A surface that mixes carboxylates with aromatic rings and exposed backbone poses an awkward chemical problem. A binder has to cover the rings while compensating every polar group that it takes away from water. The site explored here, on a CdiI immunity protein domain-containing protein from Nocardioides, presented that mixture to a nanobody. All structures and outcomes below came from computation rather than measurement, so they are plausible but untested.

Target sequence: MEAVKYLMGAYFHQDWDIDGGLVSDTVSAFLRERRELVMATVDQIGALLEVDLPEGGLDAQLEEWGCQYYAGETDDAYRAWLKDIRDQMRSFLSTSAAS

Starting nanobody: EVQLVESGGGLVQPGGSLTLSCAASGSDFTIHRMAWYRQAPGKKRELVAGITSNGAETYMDSVKGRFTISRDNAKNSVYLQMNSLRAEDTAVYYCAARVLLEGGGGRLSLYWGQGTLVTVSS

Predicted complex (target, then binder):
Amino acid sequence: MEAVKYLMGAYFHQDWDIDGGLVSDTVSAFLRERRELVMATVDQIGALLEVDLPEGGLDAQLEEWGCQYYAGETDDAYRAWLKDIRDQMRSFLSTSAAS
Amino acid sequence: EVQLVESGGGLVQPGGSLTLSCAASGSDFTIHRMAWYRQAPGKKRELVAGITSNGAETYMDSVKGRFTISRDNAKNSVYLQMNSLRAEDTAVYYCAARVLLEGGGGRLSLYWGQGTLVTVSS
């Protein structure tokens, strides 16, 4: 999960919203990383979403990786957020692959 | 603008028990999650246990079954009951709170207490 850990610690840290205020702005900044890292992040988010964790376990794991984004009170809110950022990355990868 | 005060640390023999307490105070905040971290000399700070505002509890593997986190929402307080203590549990224990400040948007603000020392020694 090294790529997801990097995304959380480097981009969704305590000042994650400084450059535009939107989650999509933070993801757009991350998309400037190497394509291999972005691809790995998409795959690892998918794997993370499939882990069977007790309620609060996803929040705790993201916190341990340095995440300071508030998605909501439940792990399902964090799953929805992870799905949304993954979709933005997938869209980027699909539109940039041929150029 | 959130202050966290820990208490309950001390010297205890292996197999013994301690209860750590942490109280959050201040204005214009809502607690999302409170947690206990610990740091032994020469080691990284590690997440020990956490509890969300709706009561979901999480634990690191090495403390499961021995430590219990609980909270009192009316007092903005969290407690860590530590049982069956081992020498490797010796560390400074830090309370941490992730809070939503009024007007803070979707950002969690992280606050730390001063730490309380737990020594497990025969």

Numbering runs sequentially along each chain and follows no antibody scheme. In the starting model, the binder's Arg33 (CDR1), Tyr37 (framework) and Arg98 (CDR3) converged on Glu63 in a target helix, while its His32 hydrogen-bonded to target Asp59. CDR3 paired backbone to backbone with the target loop carrying Gln68, Tyr69 and Tyr70. Each design made swaps in the reference, meaning the best nanobody up to that point.

The first design changed glycine 104 to arginine and glycine 106 to histidine, both in CDR3. Gly104 had no lasting contact, while Gly106 shared a backbone hydrogen bond with target Tyr70. The pair was predicted to improve binding and became the reference. His106 kept the backbone pairing, lay against target Trp16 and Tyr69, and added hydrogen bonds to Tyr69 and the Tyr70 backbone. Binder His32 also settled against target Asp59. Arg104 found no steady partner, so the new ring seemed the likelier contributor, although neither swap was tested alone.

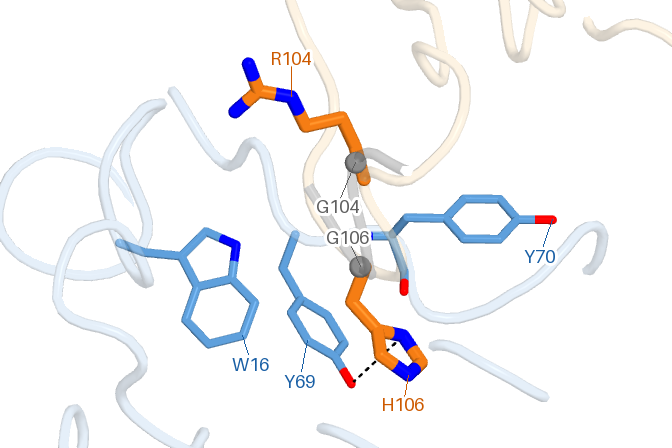
Glycine 106 to histidine and glycine 104 to arginine, with old residues gray, new side chains orange, and target Trp16, Tyr69 and Tyr70 blue. Here and below, any dashes link polar atoms that lie close in one sampled model; some don't hold up in repeat predictions, and the text doesn't count them.

Next came serine 53 to lysine in CDR2 and leucine 100 to valine in CDR3. Ser53 had hydrogen-bonded to target Glu73, and Leu100 had rested on target Tyr70. The swaps were predicted to be tolerated, with essentially no change, and the reference stayed. Lys53 lay against Glu73 without forming a salt bridge, and Val100 still reached Tyr70, suggesting an exchange of comparable contacts.

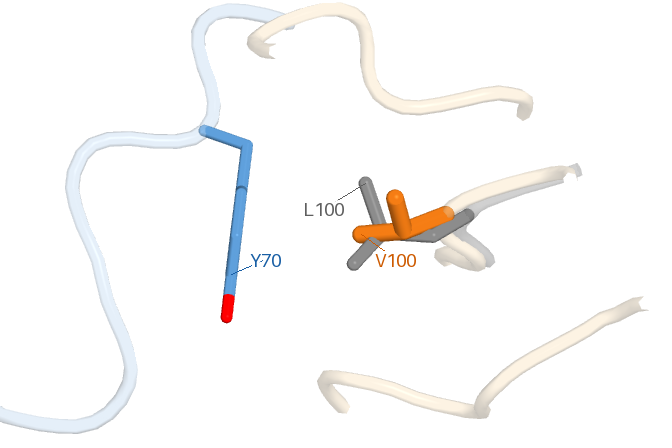
Leucine 100 to valine, beside target Tyr70.

The third design combined arginine 33 to valine with histidine 106 to tryptophan. Arg33 had touched target Ala60 and formed a salt bridge with Glu63, while His106 had engaged the target's aromatic residues. This was expected to be a far weaker binder and was dropped. The model could not place it reliably. Lost charge pairing, an oversized ring at 106, or both could have been responsible.

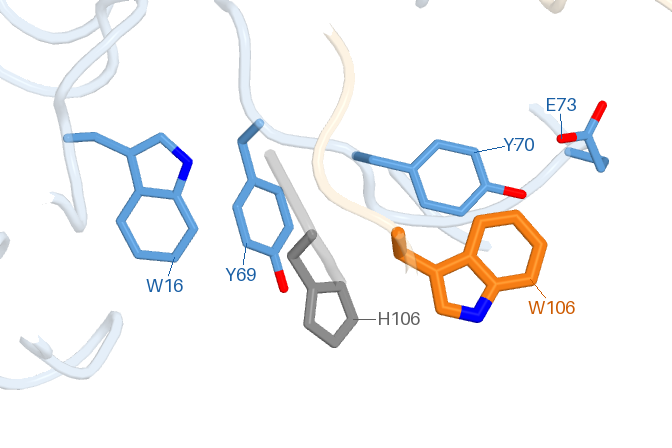
Histidine 106 to tryptophan, laid onto the reference pose near target Trp16, Tyr69, Tyr70 and Glu73.

Further along CDR3, leucine 108 to threonine was paired with leucine 110 to tyrosine. Leu108 had bonded to the backbone of target Gln68 and covered Gln68, Tyr69 and Tyr70, whereas Leu110 only grazed Gln68. The design came out far behind in the prediction, with no dependable binding geometry. A small polar threonine may have covered the loop poorly, or the tyrosine may have crowded its edge.

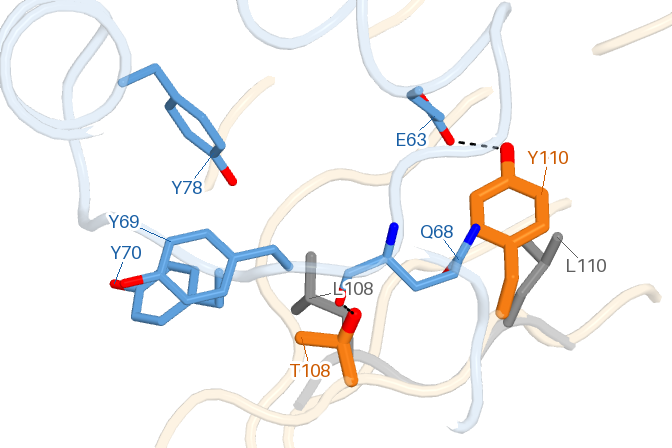
Leucine 108 to threonine and leucine 110 to tyrosine, with target Glu63, Gln68, Tyr69 and Tyr70.

The fifth design changed serine 53 to threonine, arginine 107 to lysine and leucine 108 to valine. Ser53 had bonded to target Glu73, and Leu108 had covered the tyrosine loop. Arg107, in CDR3, had formed salt bridges with target Asp15 and Asp17 and a hydrogen bond to the Gln14 backbone. Together the swaps were predicted to impair binding and were discarded. Lys107 preserved those polar links, but Thr53 scarcely reached Glu73, Val108 lost Tyr69, and binder His32 no longer pressed on target Asp59. Several small losses of fit probably added up.

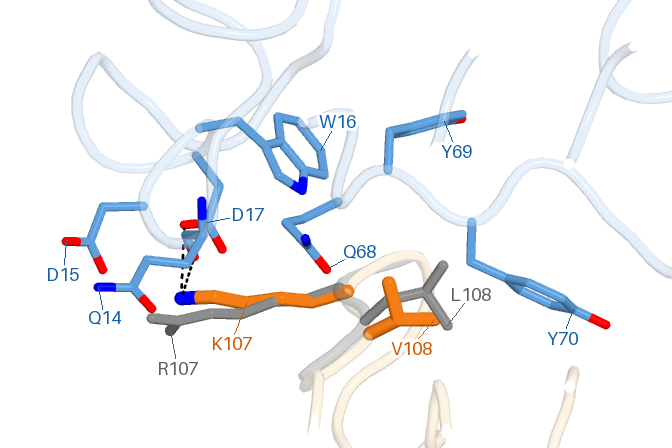
Arginine 107 to lysine and leucine 108 to valine, with target Asp15, Asp17, Gln68 and Tyr69.

Another design made four CDR3 swaps: arginine 98 to tyrosine, glycine 105 to phenylalanine, histidine 106 to phenylalanine and arginine 107 to asparagine. Arg98 had paired with target Asp59 and Glu63 and bonded to the Cys67 backbone. Gly105 had skimmed target Tyr70, while His106 and Arg107 held their aromatic and acidic partners. The combination was predicted to be severely damaging, and no credible complex emerged. Removing two positive charges from an acidic interface was a plausible cause, but no single swap could be blamed.

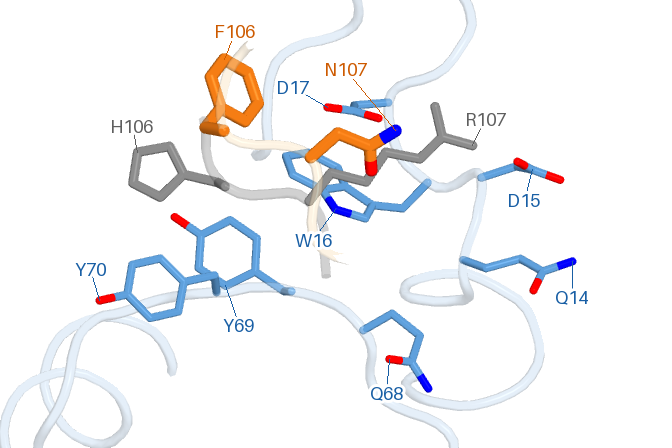
Histidine 106 to phenylalanine and arginine 107 to asparagine, overlaid on the reference pose with target Asp15, Trp16, Asp17 and Tyr69.

The seventh design applied only histidine 106 to phenylalanine and arginine 107 to asparagine, at the positions facing target Asp15, Trp16 and Asp17. It too was expected to bind far more weakly and could not be positioned with confidence. These swaps were therefore enough to do harm with Arg98 intact. Phenylalanine lacks histidine's hydrogen-bonding nitrogens, which may have mattered, though its effect was inseparable from that of Asn107.

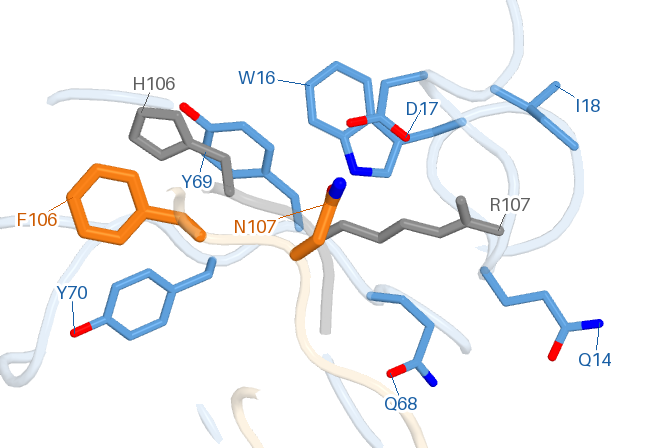
Histidine 106 to phenylalanine and arginine 107 to asparagine, placed in the reference pose beside target Gln14, Trp16, Ile18 and Tyr70.

Histidine 32 to tyrosine then accompanied arginine 98 to asparagine. His32, in CDR1, had hydrogen-bonded to target Asp59 and Glu73 and leaned on Tyr70, while Arg98 had bridged the helix's acids. In the prediction this design fell far behind, leaving no trustworthy contacts to inspect. Asparagine was probably too short, as well as uncharged, to replace arginine, and tyrosine may not have fitted the histidine's space.

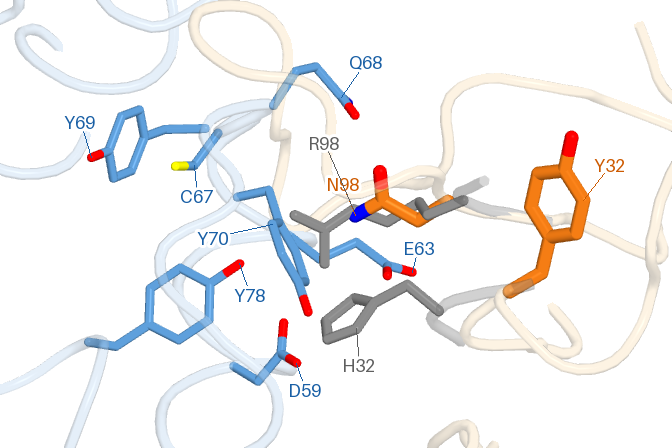
Arginine 98 to asparagine and histidine 32 to tyrosine, superimposed on the reference pose with target Asp59, Glu63, Cys67 and Tyr70.

The ninth design changed arginine 33 to histidine and arginine 107 to tyrosine. The former had paired with target Glu63, the latter with Asp15 and Asp17. Binding was predicted to be greatly impaired, and the nanobody's placement was uncertain. Both designs that replaced Arg33 fared badly, consistent with a need for its salt bridge, but each carried a second swap.

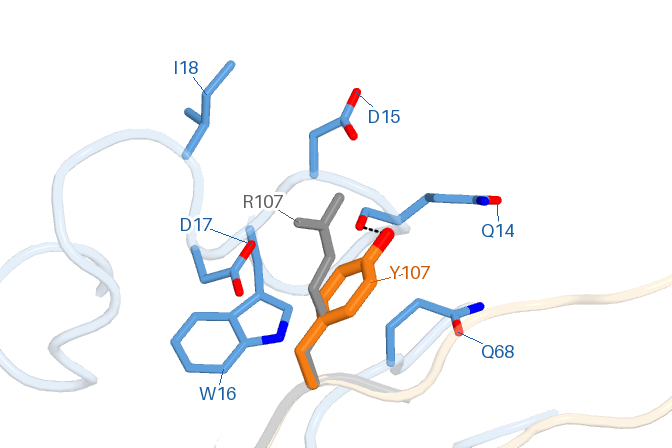
Arginine 107 to tyrosine, near target Gln14, Asp15, Trp16 and Asp17.

The next swaps were asparagine 54 to threonine in CDR2, glycine 105 to proline and arginine 107 to serine. Asn54 and Gly105 had only brushed target Glu73 and Tyr70, respectively, while Arg107 had held Gln14, Asp15 and Asp17. This design came out ahead in the prediction and became the reference. The new residues all made only glancing contact, and His106 lost its hydrogen bond to target Tyr69. However, binder Arg104 now formed a salt bridge with target Asp17, apparently taking over part of Arg107's role. Proline may also have steadied the loop, since it permits far fewer backbone shapes than glycine.

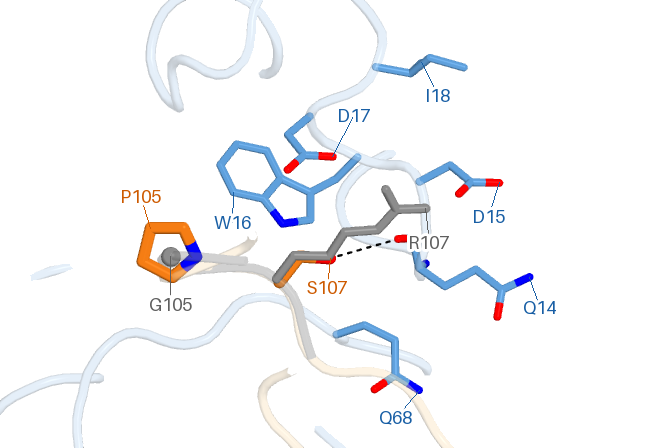
Arginine 107 to serine and glycine 105 to proline, with target Gln14, Asp15, Trp16 and Asp17.

The eleventh design changed threonine 52 to leucine, glutamate 57 to alanine and threonine 58 to leucine in CDR2, plus leucine 110 to lysine. Thr58 had rested on target Gly56 and Ala60, and the others had lightly touched Asp59, Glu55 and Gln68, respectively. The set was predicted to be advantageous and was carried forward. Leu58 spread over target Pro54, Gly56 and Gly57, and Lys110 formed a salt bridge with Glu63. Leu52 skimmed the surface, while Ala57 had no stable partner. Better charge complementarity and nonpolar coverage probably outweighed the contacts lost between binder Leu47, Ser53 and Leu108 and target Glu64, Glu73 and Tyr69, respectively.

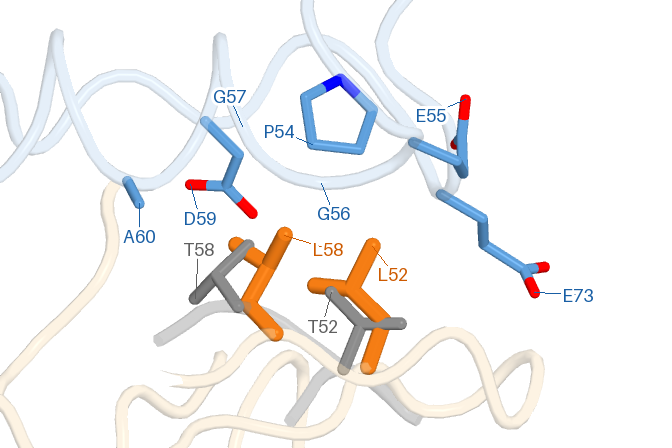
Threonine 58 to leucine and threonine 52 to leucine, with target Pro54, Glu55, Gly56 and Gly57.

On this reference, histidine 32 to phenylalanine was tried with arginine 98 to lysine. His32 had contacted target Asp59, Tyr70 and Glu73, and Arg98 had supplemented its salt bridges with hydrogen bonds to target Cys67 and Gln68. The result was expected to be a much weaker binder, with no reliable orientation. Keeping a ring and a positive charge was apparently insufficient, perhaps because the original side chains supplied particular hydrogen bonds.

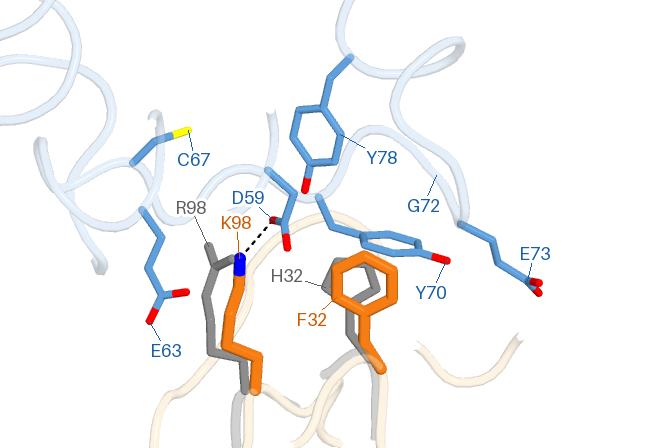
Histidine 32 to phenylalanine and arginine 98 to lysine, with target Asp59, Glu63, Cys67 and Tyr70.

The thirteenth design joined histidine 32 to asparagine with proline 105 to valine. His32 had sat among target Asp59, Tyr70 and Glu73, while Pro105 just reached Tyr70. The swaps were predicted to be strongly damaging. Asn32 retained only Tyr70, and Val105 remained peripheral. Binder Arg98 lost its hydrogen bonds to target Cys67 and Gln68, although Ser53 regained target Glu73. This suggested that histidine helped organize the surrounding interface, but losing proline's rigidity could also have contributed.

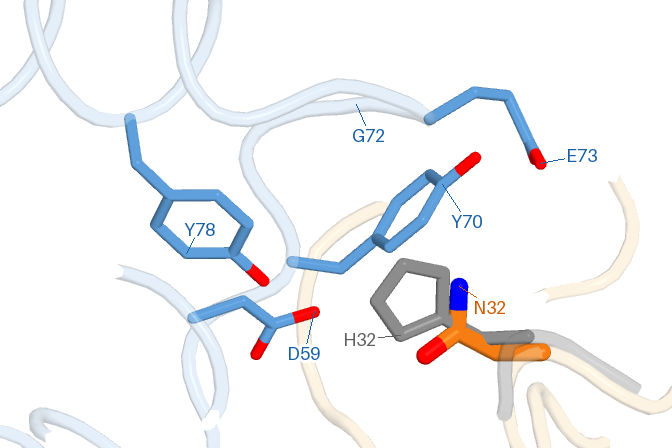
Histidine 32 to asparagine, among target Asp59, Tyr70, Glu73 and Tyr78.

Arginine 98 to isoleucine and leucine 100 to glutamate followed. Arg98 had linked the target's helix and loop, and Leu100 had covered target Tyr70. The prediction put this design far behind and offered no convincing complex. Isoleucine cannot form salt bridges, and glutamate brought negative charge toward an already acidic surface, so either could have been costly.

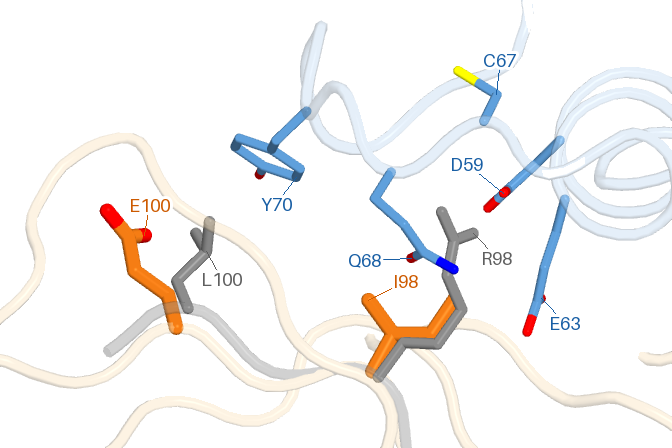
Arginine 98 to isoleucine and leucine 100 to glutamate, laid onto the reference pose with target Asp59, Glu63 and Tyr70.

The fifteenth design changed leucine 58 to arginine, leucine 100 to phenylalanine and serine 107 to glutamine. The leucines had covered the target's Pro54 to Gly57 stretch and Tyr70, and Ser107 had bonded to the target Gln14 backbone. These swaps were predicted to impair binding sharply. With the placement unresolved, no contacts explained the result, though all three side chains grew and crowding was possible.

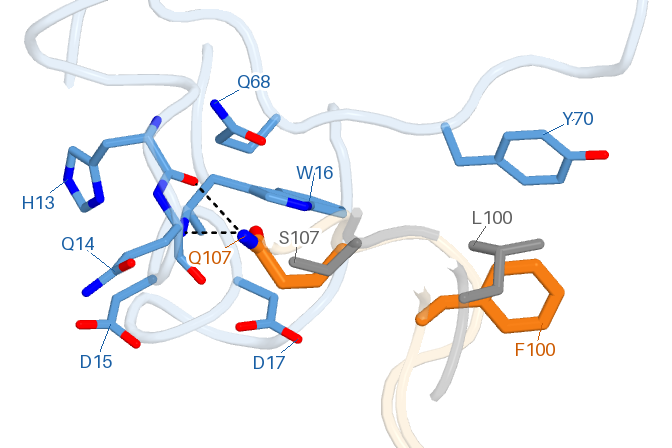
Serine 107 to glutamine and leucine 100 to phenylalanine, with target Gln14, Trp16, Asp17 and Tyr70.

Serine 53 to histidine was then combined with leucine 100 to isoleucine. Ser53 had been in faint contact with target Glu73, and Leu100 still lay on Tyr70. This design was expected to be a stronger binder and became the reference. Ile100 kept the Tyr70 contact, His53 had no persistent partner, and binder His106 lost a backbone hydrogen bond to target Trp16. The contacts did not explain the gain.

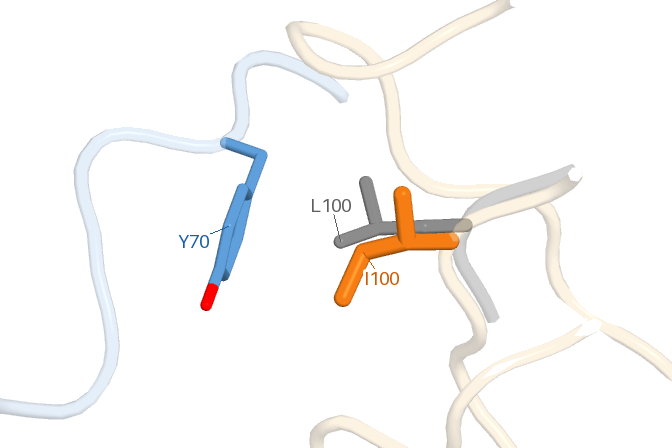
Leucine 100 to isoleucine, beside target Tyr70.

That design was the best overall, accumulating the swaps of the first, tenth, eleventh and sixteenth designs. It came out far ahead of the starting nanobody in the prediction, although confidence in its modelled interface was only moderate.

Final nanobody: EVQLVESGGGLVQPGGSLTLSCAASGSDFTIHRMAWYRQAPGKKRELVAGILHTGAALYMDSVKGRFTISRDNAKNSVYLQMNSLRAEDTAVYYCAARVILEGRPHSLSKYWGQGTLVTVSS

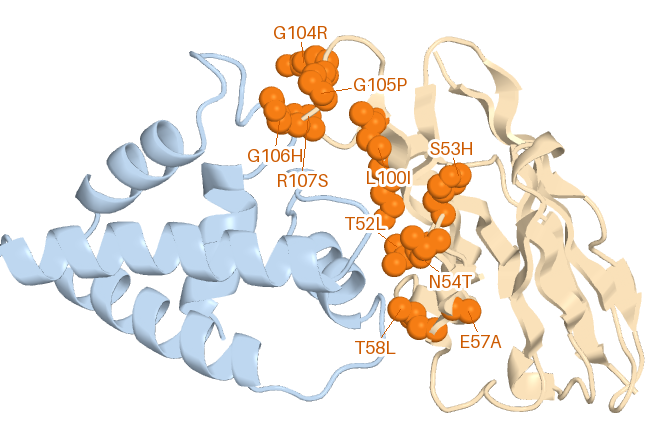
The whole final complex, with the target pale blue, the binder pale orange, and side chains that differ from the start as orange spheres.

Taken together, the predictions favored positive charge and hydrogen-bond donors facing target Asp59 and Glu63, supplied by binder His32, Arg33, Tyr37, Arg98 and Lys110. Along the target's Gln68 to Tyr70 loop, they favored backbone pairing through binder His106 and Leu108, with the histidine against target Trp16 and an aliphatic residue at binder position 100 against Tyr70. At the edges, they favored binder leucines at 52 and 58 over target Gly56, and Arg104 with a small Ser107 facing target Asp17, accompanied by Pro105.

The predictions disfavored every design that replaced binder His32, Arg33 or Arg98, put a larger aromatic ring at 106, or shortened Leu108. Because swaps always came in groups, those warnings apply most firmly to the combinations tried. Even conservative-looking swaps were disfavored at the center of this interface, and the predicted gains came mostly from building around it.